Designing a minibinder for a Roadblock/LAMTOR2 domain

An arginine reaches out from a helix of the target, a Roadblock/LAMTOR2 domain-containing protein from Deinococci, near a strand of acidic and hydrophobic residues. A 70-residue minibinder is modelled against this site. All structures and changes in binding described here are computed, and none is confirmed by measurement.

Target, possibly one domain of the protein: MTNLEDILGRLATRLVGCRVAAVAAMDGLLVERYPAEGEGPEVQRAPGAAELEHVAADLTSSLSLLAGEISRQLGSRIDEVIALGESGGYLARRVGDDLFCFVMVNANADLGSVRREVEGVCRELAAVFA

Starting binder: MTEEEKIEQRLKGFQQLVDANPELFGEEFQEGMRKILESDEYPMVILVITEDRVFIFDQNGELLLESKKN

This is the structural model for those sequences.
Amino acid sequence: MTNLEDILGRLATRLVGCRVAAVAAMDGLLVERYPAEGEGPEVQRAPGAAELEHVAADLTSSLSLLAGEISRQLGSRIDEVIALGESGGYLARRVGDDLFCFVMVNANADLGSVRREVEGVCRELAAVFA
Amino acid sequence: MTEEEKIEQRLKGFQQLVDANPELFGEEFQEGMRKILESDEYPMVILVITEDRVFIFDQNGELLLESKKN
Repeated sequence: MTNLEDILGRLATRLVGCRVAAVAAMDGLLVERYPAEGEGPEVQRAPGAAELEHVAADLTSSLSLLAGEISRQLGSRIDEVIALGESGGYLARRVGDDLFCFVMVNANADLGSVRREVEGVCRELAAVFA
Repeated sequence: MTEEEKIEQRLKGFQQLVDANPELFGEEFQEGMRKILESDEYPMVILVITEDRVFIFDQNGELLLESKKN
């Protein structure tokens, strides 16, 4: 059985510009992150706990509260959120009903590659948490 | 970074998504998104993808654009 840290570590290492890869519960509770706070090269230094928790909370709001209203009105649930910010961004994808995987990246990242790699990891995570 | 550099970075990021995922974004949606990203009103935009639709929200959660997938 591959553990969660190993999966996230491979994801974070394969993505150019990745500051952190993480899994959180839909209630905003962080389950695991890679790498630890402050690790990595300066240009993609891993965020501190407070910043990561803030991003996870924003993603939970986007994926769960808006999902209820959007799903009722549109007949579809939210599966993926991509934020395009001033100097980088983040991407989150739902894993089953209760979890999501997300990354924070800097401006060097290729968002097409990020999306593809996160989608692949989410399939792996779904098997682990099934 | 200058404001123009920030805009160019977001446009680059969006184009990377379009190039890798042509089935998600019709031409009208792409044009609308580029106009949003070129504006200085939106320091962050949030792209939401469901099974059959794509949405753009601003930093405050206000809907800016919506489309079916291609």

Each design is made from the best so far, the incumbent, and compared with it. Substitutions are always in the binder and carry forward only when a design becomes the incumbent.

1. Is binding impaired by V45A and L47R? Val45 and Leu47, on the binder's first strand, meet target Leu84 and Ile82 respectively, through both packing and backbone hydrogen bonds. Prediction: Yes, severely impaired. No reliable placement on the target emerges. Shrinking one hydrophobic side chain and charging the other probably undermines the strand pairing.

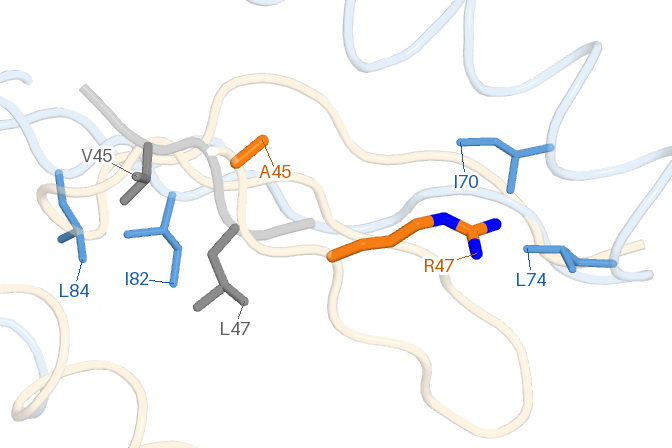
L47R and V45A are overlaid on the earlier pose near target Ile82 and Leu84, with old side chains gray, new ones orange and target residues blue. Throughout, dashed lines are the polar contacts of just the one model drawn; some don't hold up in repeat predictions, and the text doesn't count them.

2. Does the binder attach better after L17F and P43H? Leu17, in the first helix, lies against target Ile82, Leu111 and Arg115, and loop residue Pro43 against target Glu86. Prediction: No, it attaches far less well. Phe17 keeps those partners and adds target Gly112, but His43 only grazes the surface and binder Gln9 loses target Ala107. The larger ring may shift the helix, or the loop may need proline's rigidity.

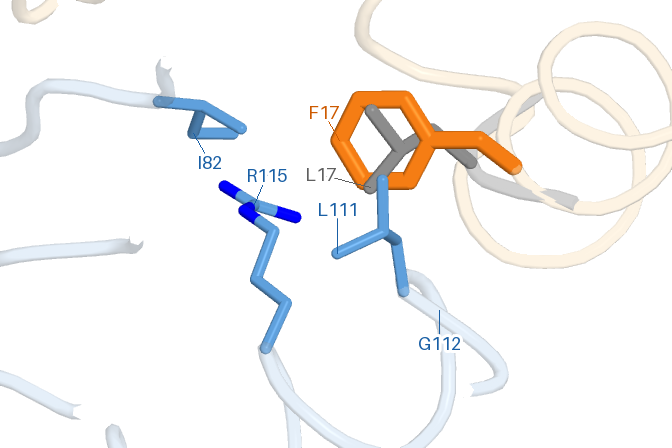
L17F is shown with target Ile82, Leu111, Gly112 and Arg115.

3. Do L37N and I49R make a stronger binder or a weaker one? Leu37, in the second helix, has no lasting target contact. First-strand Ile49 pairs its backbone with target Asp79 and Glu80 and rests against the latter. Prediction: A much weaker one. Arg49 forms a salt bridge with target Glu80 but approaches target Arg93 and Arg115. Repulsion may outweigh the bridge, and Asn37 could also unsettle the binder's fold.

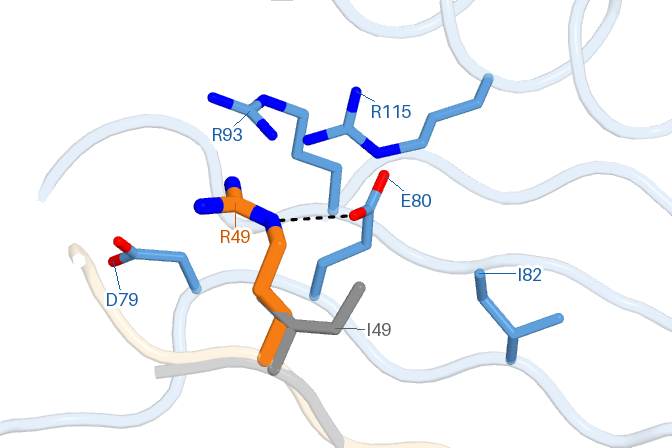
I49R is shown with target Asp79, Glu80, Arg93 and Arg115.

4. Are L47G and E51D likely to hurt the interaction? Leu47 covers target Ile82, while loop residue Glu51 skims target Ser76, Arg77 and Asp79. Prediction: Yes, they likely hurt it badly. Gly47 retains the backbone hydrogen bond but loses the packing, and Asp51 brushes only target Ser76. This suggests that strand pairing needs side-chain support.

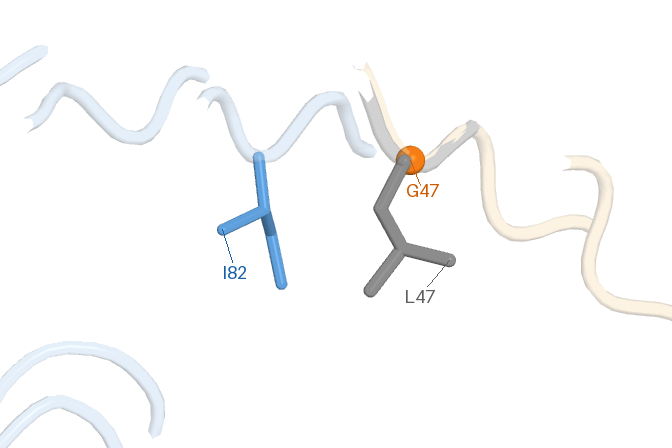
L47G is shown beside target Ile82.

5. Is binding impaired by L47Q and F55Y? Leu47 meets target Ile82, and second-strand Phe55 meets target Ile70 and Leu74. Prediction: Yes, impaired. Both replacements keep those contacts, but binder Met44 and Val45 lose their packing against target Gly85 and Leu84. Polar groups may suit these hydrophobic partners poorly, though either substitution could be responsible.

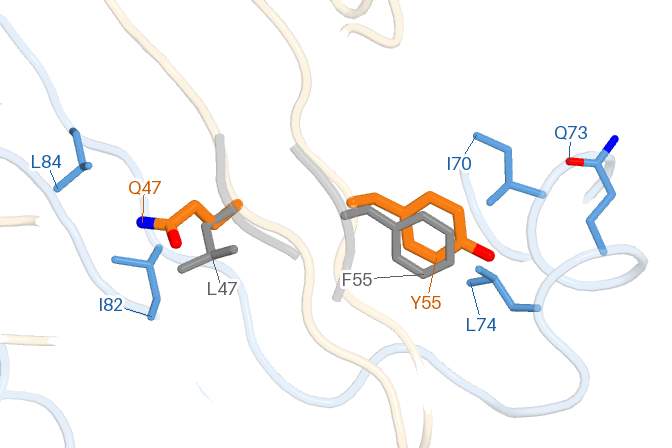
L47Q and F55Y appear with target Ile70, Leu74, Ile82 and Leu84.

6. Does the binder attach better after K6L and L17N? In the first helix, Lys6 makes a salt bridge with target Glu86, and Leu17 nestles among target Ile82, Leu111 and Arg115. Prediction: No, it attaches far less well. The model finds no dependable bound arrangement. Removing a charge pair and a hydrophobic contact together may loosen the helix at two points.

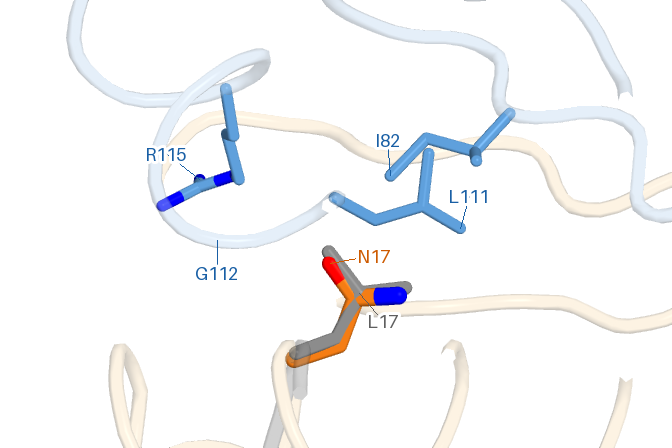
L17N is overlaid on the earlier pose near target Ile82, Leu111 and Arg115.

7. Do D52P and F57Y make a stronger binder or a weaker one? Loop residue Asp52 hydrogen-bonds to target Ser76, and second-strand Phe57 just reaches target Ile70. Prediction: Neither; it binds about equally. The hydrogen bond goes, while Tyr57 settles against target Leu66 and Ile70 and binder Glu51 pairs with target Arg115. Gains and losses may cancel.

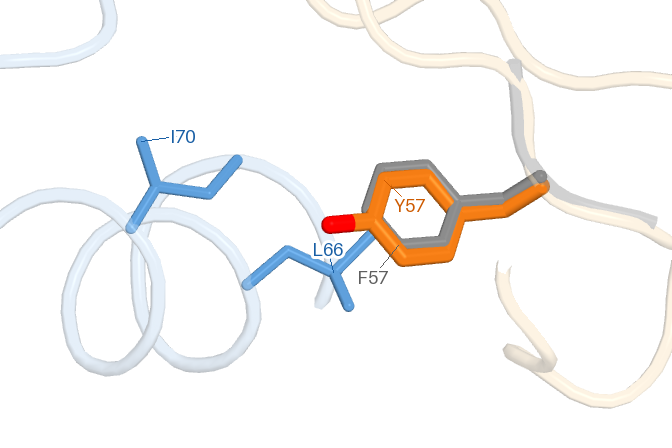
F57Y is shown with target Leu66 and Ile70.

8. Are L17Q and R53E likely to hurt the interaction? Leu17 contacts target Ile82, Leu111 and Arg115, while second-strand Arg53 grazes target Leu74. Prediction: No, it probably stays about the same. Gln17 keeps only target Ile82, and Glu53 has no stable partner. Binder Lys6 loses its salt bridge, but binder Gln16 gains a hydrogen bond to target Asp110 and binder Ile46 reaches target Ile70, perhaps compensating.

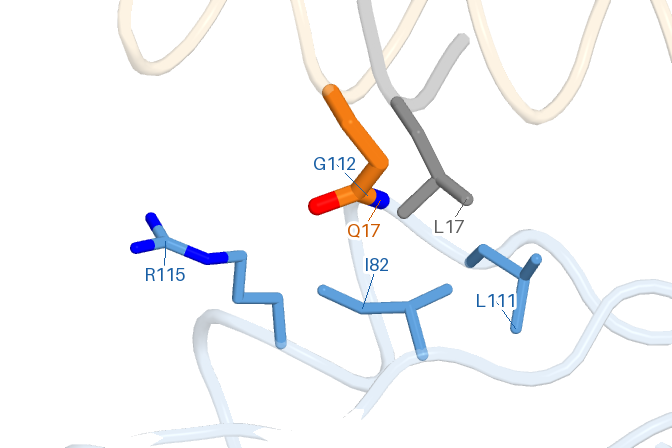
L17Q appears with target Ile82, Leu111 and Arg115.

9. Is binding impaired by Q16H and E51D? First-helix Gln16 leans on target Asp110 and hydrogen-bonds to the backbone of target Leu111. Glu51 skims target Ser76, Arg77 and Asp79. Prediction: Yes, impaired. His16 loses the hydrogen bond, as binder Gln9 does with target Ala107, and Asp51 sits near target Asp79. Lost bonds and repulsion between acids may both contribute.

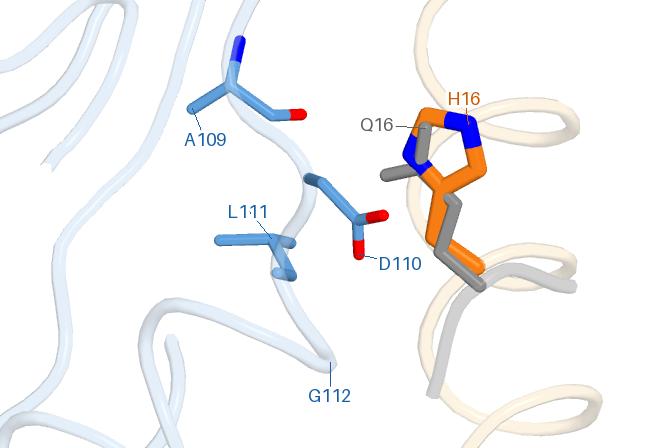
Q16H is shown with target Asp110 and Leu111.

10. Does the binder attach better after I49T and E66Y? Ile49 rests on target Glu80, while third-strand Glu66 has marginal contact with target Leu74. Prediction: No, it attaches less well. Thr49 keeps the backbone pairing but trades packing for a hydrogen bond to target Glu80, and Tyr66 finds no lasting partner. Binder Met44 and Val45 also lose packing, so the strand may sit less snugly.

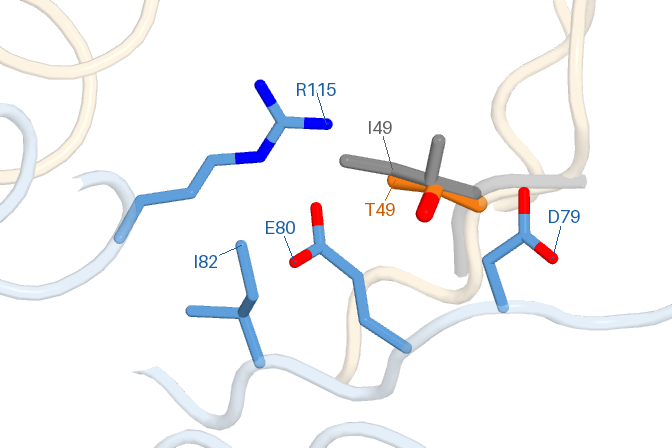
I49T appears with target Asp79, Glu80 and Ile82.

11. Do L47G and I49P make a stronger binder or a weaker one? Leu47 pairs with target Ile82, and Ile49 with target Asp79 and Glu80. Prediction: A much weaker one. The binder cannot be placed with any certainty. Glycine has no side chain to bury and proline no backbone amide hydrogen to donate, so together they probably disrupt the pairing.

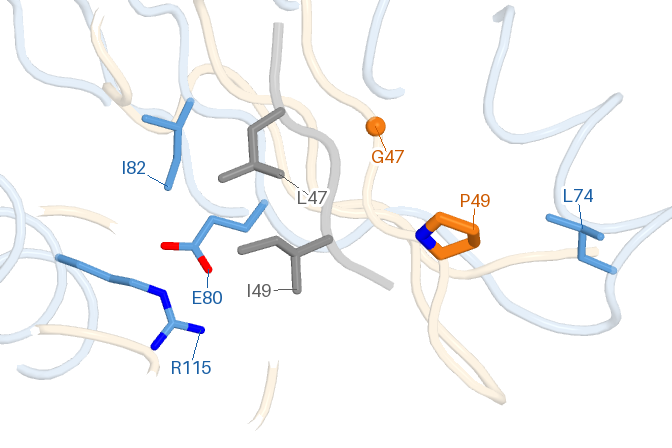
I49P and L47G are overlaid on the earlier pose near target Glu80 and Ile82.

12. Are Q9F and I49S likely to hurt the interaction? First-helix Gln9 touches target Ala107 and hydrogen-bonds to its backbone, while Ile49 lies on target Glu80. Prediction: Yes, they likely hurt it. Phe9 spreads over target Glu86, Ser87, Gly88 and Ala107 without the hydrogen bond, and Ser49 keeps only its backbone pairing. The ring's wider contact apparently fails to repay these losses.

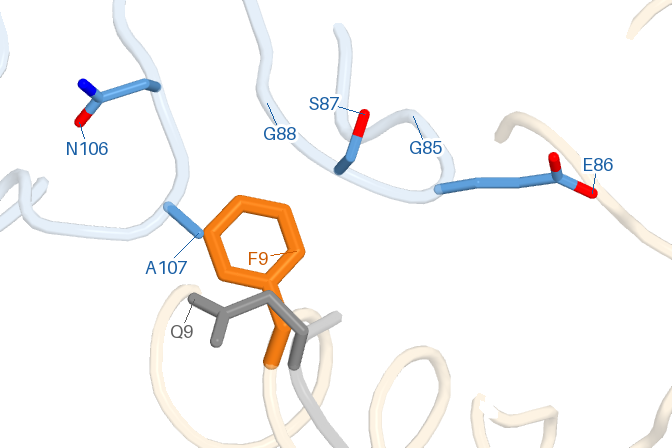
Q9F is shown with target Glu86, Ser87, Gly88 and Ala107.

13. Is binding impaired by Q9N and L47I? Gln9 bonds to the backbone of target Ala107, and Leu47 covers target Ile82. Prediction: Not at all; it's enhanced. Asn9 bonds to the backbone of target Glu86 instead, binder Lys12 takes over target Ala107, and binder Leu37 reaches target Leu84. Ile47 spans target Ile82 and Leu84. Isoleucine's branched shape suits strands and may help, although the two effects cannot be separated. This design becomes the incumbent, carrying both substitutions forward.

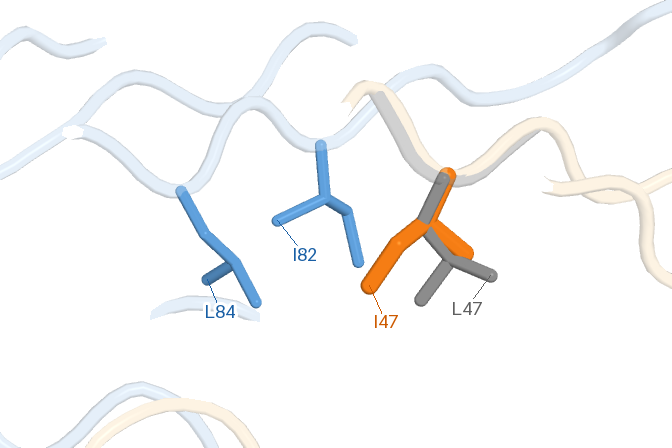
L47I appears with target Ile82 and Leu84.

14. Does the binder attach better after P43E and M44S? Pro43 sits against target Glu86, and first-strand Met44 against target Ala83. Prediction: No, it attaches less well. Both new residues make only glancing contact around target Leu84 and Gly85. Lost packing at the strand's entrance is a plausible cause.

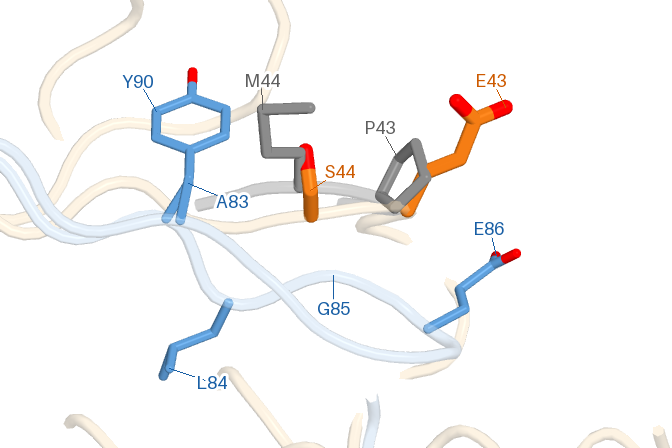
P43E and M44S are shown with target Ala83, Leu84, Gly85 and Glu86.

15. Do K6Y and G61F make a stronger binder or a weaker one? Lys6 forms a salt bridge with target Glu86, while loop residue Gly61 has no regular partner. Prediction: Neither; it binds about equally. Tyr6 still touches target Glu86, and Phe61 reaches target Leu66. That hydrophobic contact may offset losing the bridge and the hydrogen bonds from binder Asn9 and Lys12.

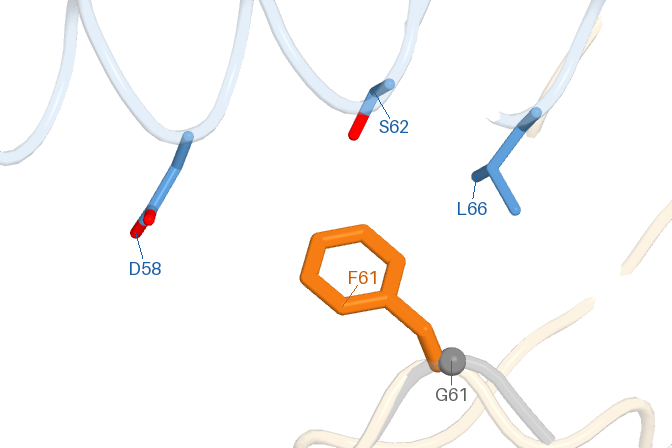
G61F appears with target Asp58, Ser62 and Leu66.

16. Are K12I and L24Y likely to hurt the interaction? First-helix Lys12 bonds to the backbone of target Ala107, and loop residue Leu24 brushes target Arg115. Prediction: Yes, they likely hurt it. Tyr24 lies against that arginine and hydrogen-bonds to it, but Ile12 loses contact and binder Asn9 loses its bond to target Glu86. The helix's polar contacts may be worth more than the gain.

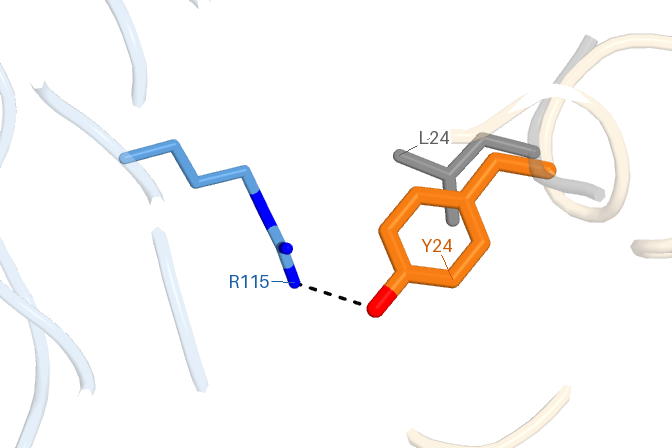
L24Y is shown beside target Arg115.

17. Is binding impaired by K6L and R10F? Lys6 pairs with target Glu86, and Arg10, a helical turn along, rests on target Leu84 and Gly85. Prediction: Yes, severely impaired. Both replacements keep their packing and Phe10 adds target Glu86, but the salt bridge disappears and binder Lys12, Leu17 and Leu37 each lose contact. Stripping two positive charges from beside an acidic residue is probably costly.

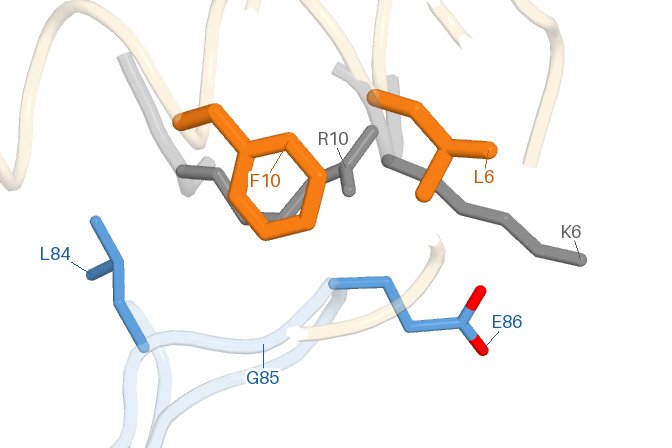
R10F and K6L appear with target Leu84, Gly85 and Glu86.

18. Does the binder attach better after L17F and P43A? Leu17 meets target Ile82, Leu111 and Arg115, and Pro43 meets target Glu86. Prediction: No, it attaches far less well. Phe17 keeps the same partners, Ala43 scarcely reaches the target, and binder Lys12 and Gln16 lose their hydrogen bonds to its backbone. As in design 2, helix crowding or a looser loop could be responsible, since both positions change together.

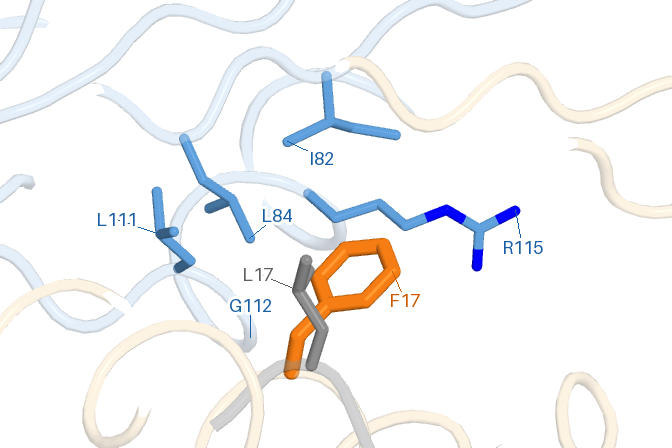
L17F is shown with target Ile82, Leu84, Leu111 and Arg115.

19. Do R10K and L24D make a stronger binder or a weaker one? Arg10 lies on target Leu84 and Gly85, while Leu24 only grazes target Arg115. Prediction: A stronger binder. Lys10 keeps the charge and packing and adds target Glu86. Asp24 forms a salt bridge with target Arg115, which loses its packing with binder Leu17 and Asn21. Better charge matching may explain the gain, though neither substitution is tested alone. Both carry forward into the new incumbent.

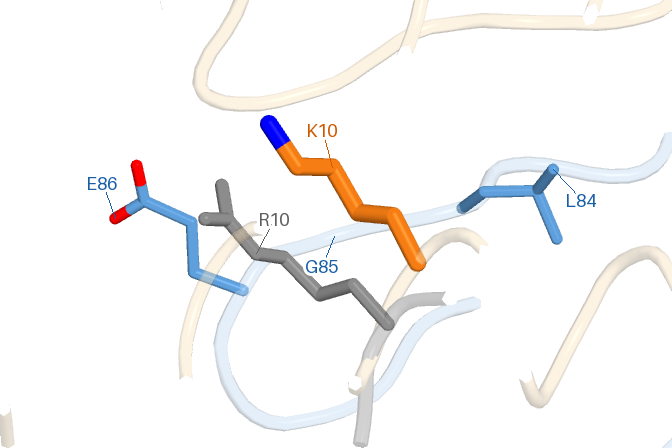
R10K appears with target Leu84, Gly85 and Glu86.

Design 19 is the best overall. It carries Q9N, R10K, L24D and L47I, has a confidently modelled interface, and is predicted to bind far better than the start.

Final binder: MTEEEKIENKLKGFQQLVDANPEDFGEEFQEGMRKILESDEYPMVIIVITEDRVFIFDQNGELLLESKKN

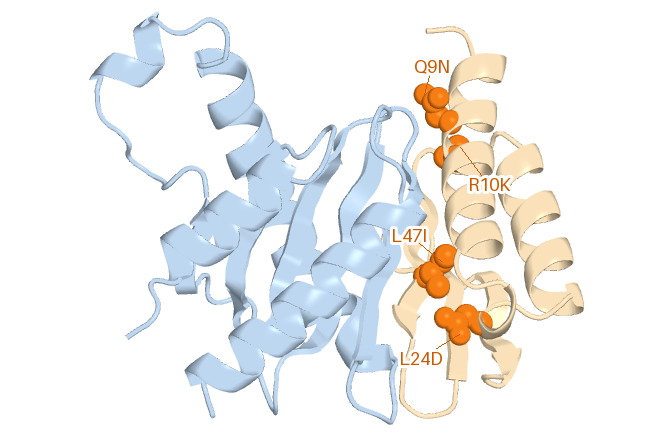
The whole final complex shows the target in pale blue and the binder in pale orange, with side chains that differ from the start as orange spheres.

What does this target want from a binder? The predictions favor a strand paired with the target's from Asp79 to Leu84, bearing branched hydrophobic side chains at binder positions 45, 47 and 49 and led in by Pro43 and Met44. Alongside it, binder Phe55 and Phe57 cover the patch around target Ile70 and Leu74.

On the binder's first helix, they favor positive charge near target Glu86, as Lys6 and Lys10 provide, and hydrogen bonds to the target's backbone from Asn9, Lys12 and Gln16. Leucine suits binder position 17, although glutamine is tolerated in one design, and the binder's loop residue Asp24 complements target Arg115.

The predictions disfavor designs with glycine or polar residues at binder position 47, proline or polar residues at 49, phenylalanine at 17 together with loss of Pro43, or hydrophobic replacements at both 6 and 10. Because every design changes two residues, these preferences for individual positions remain inferences.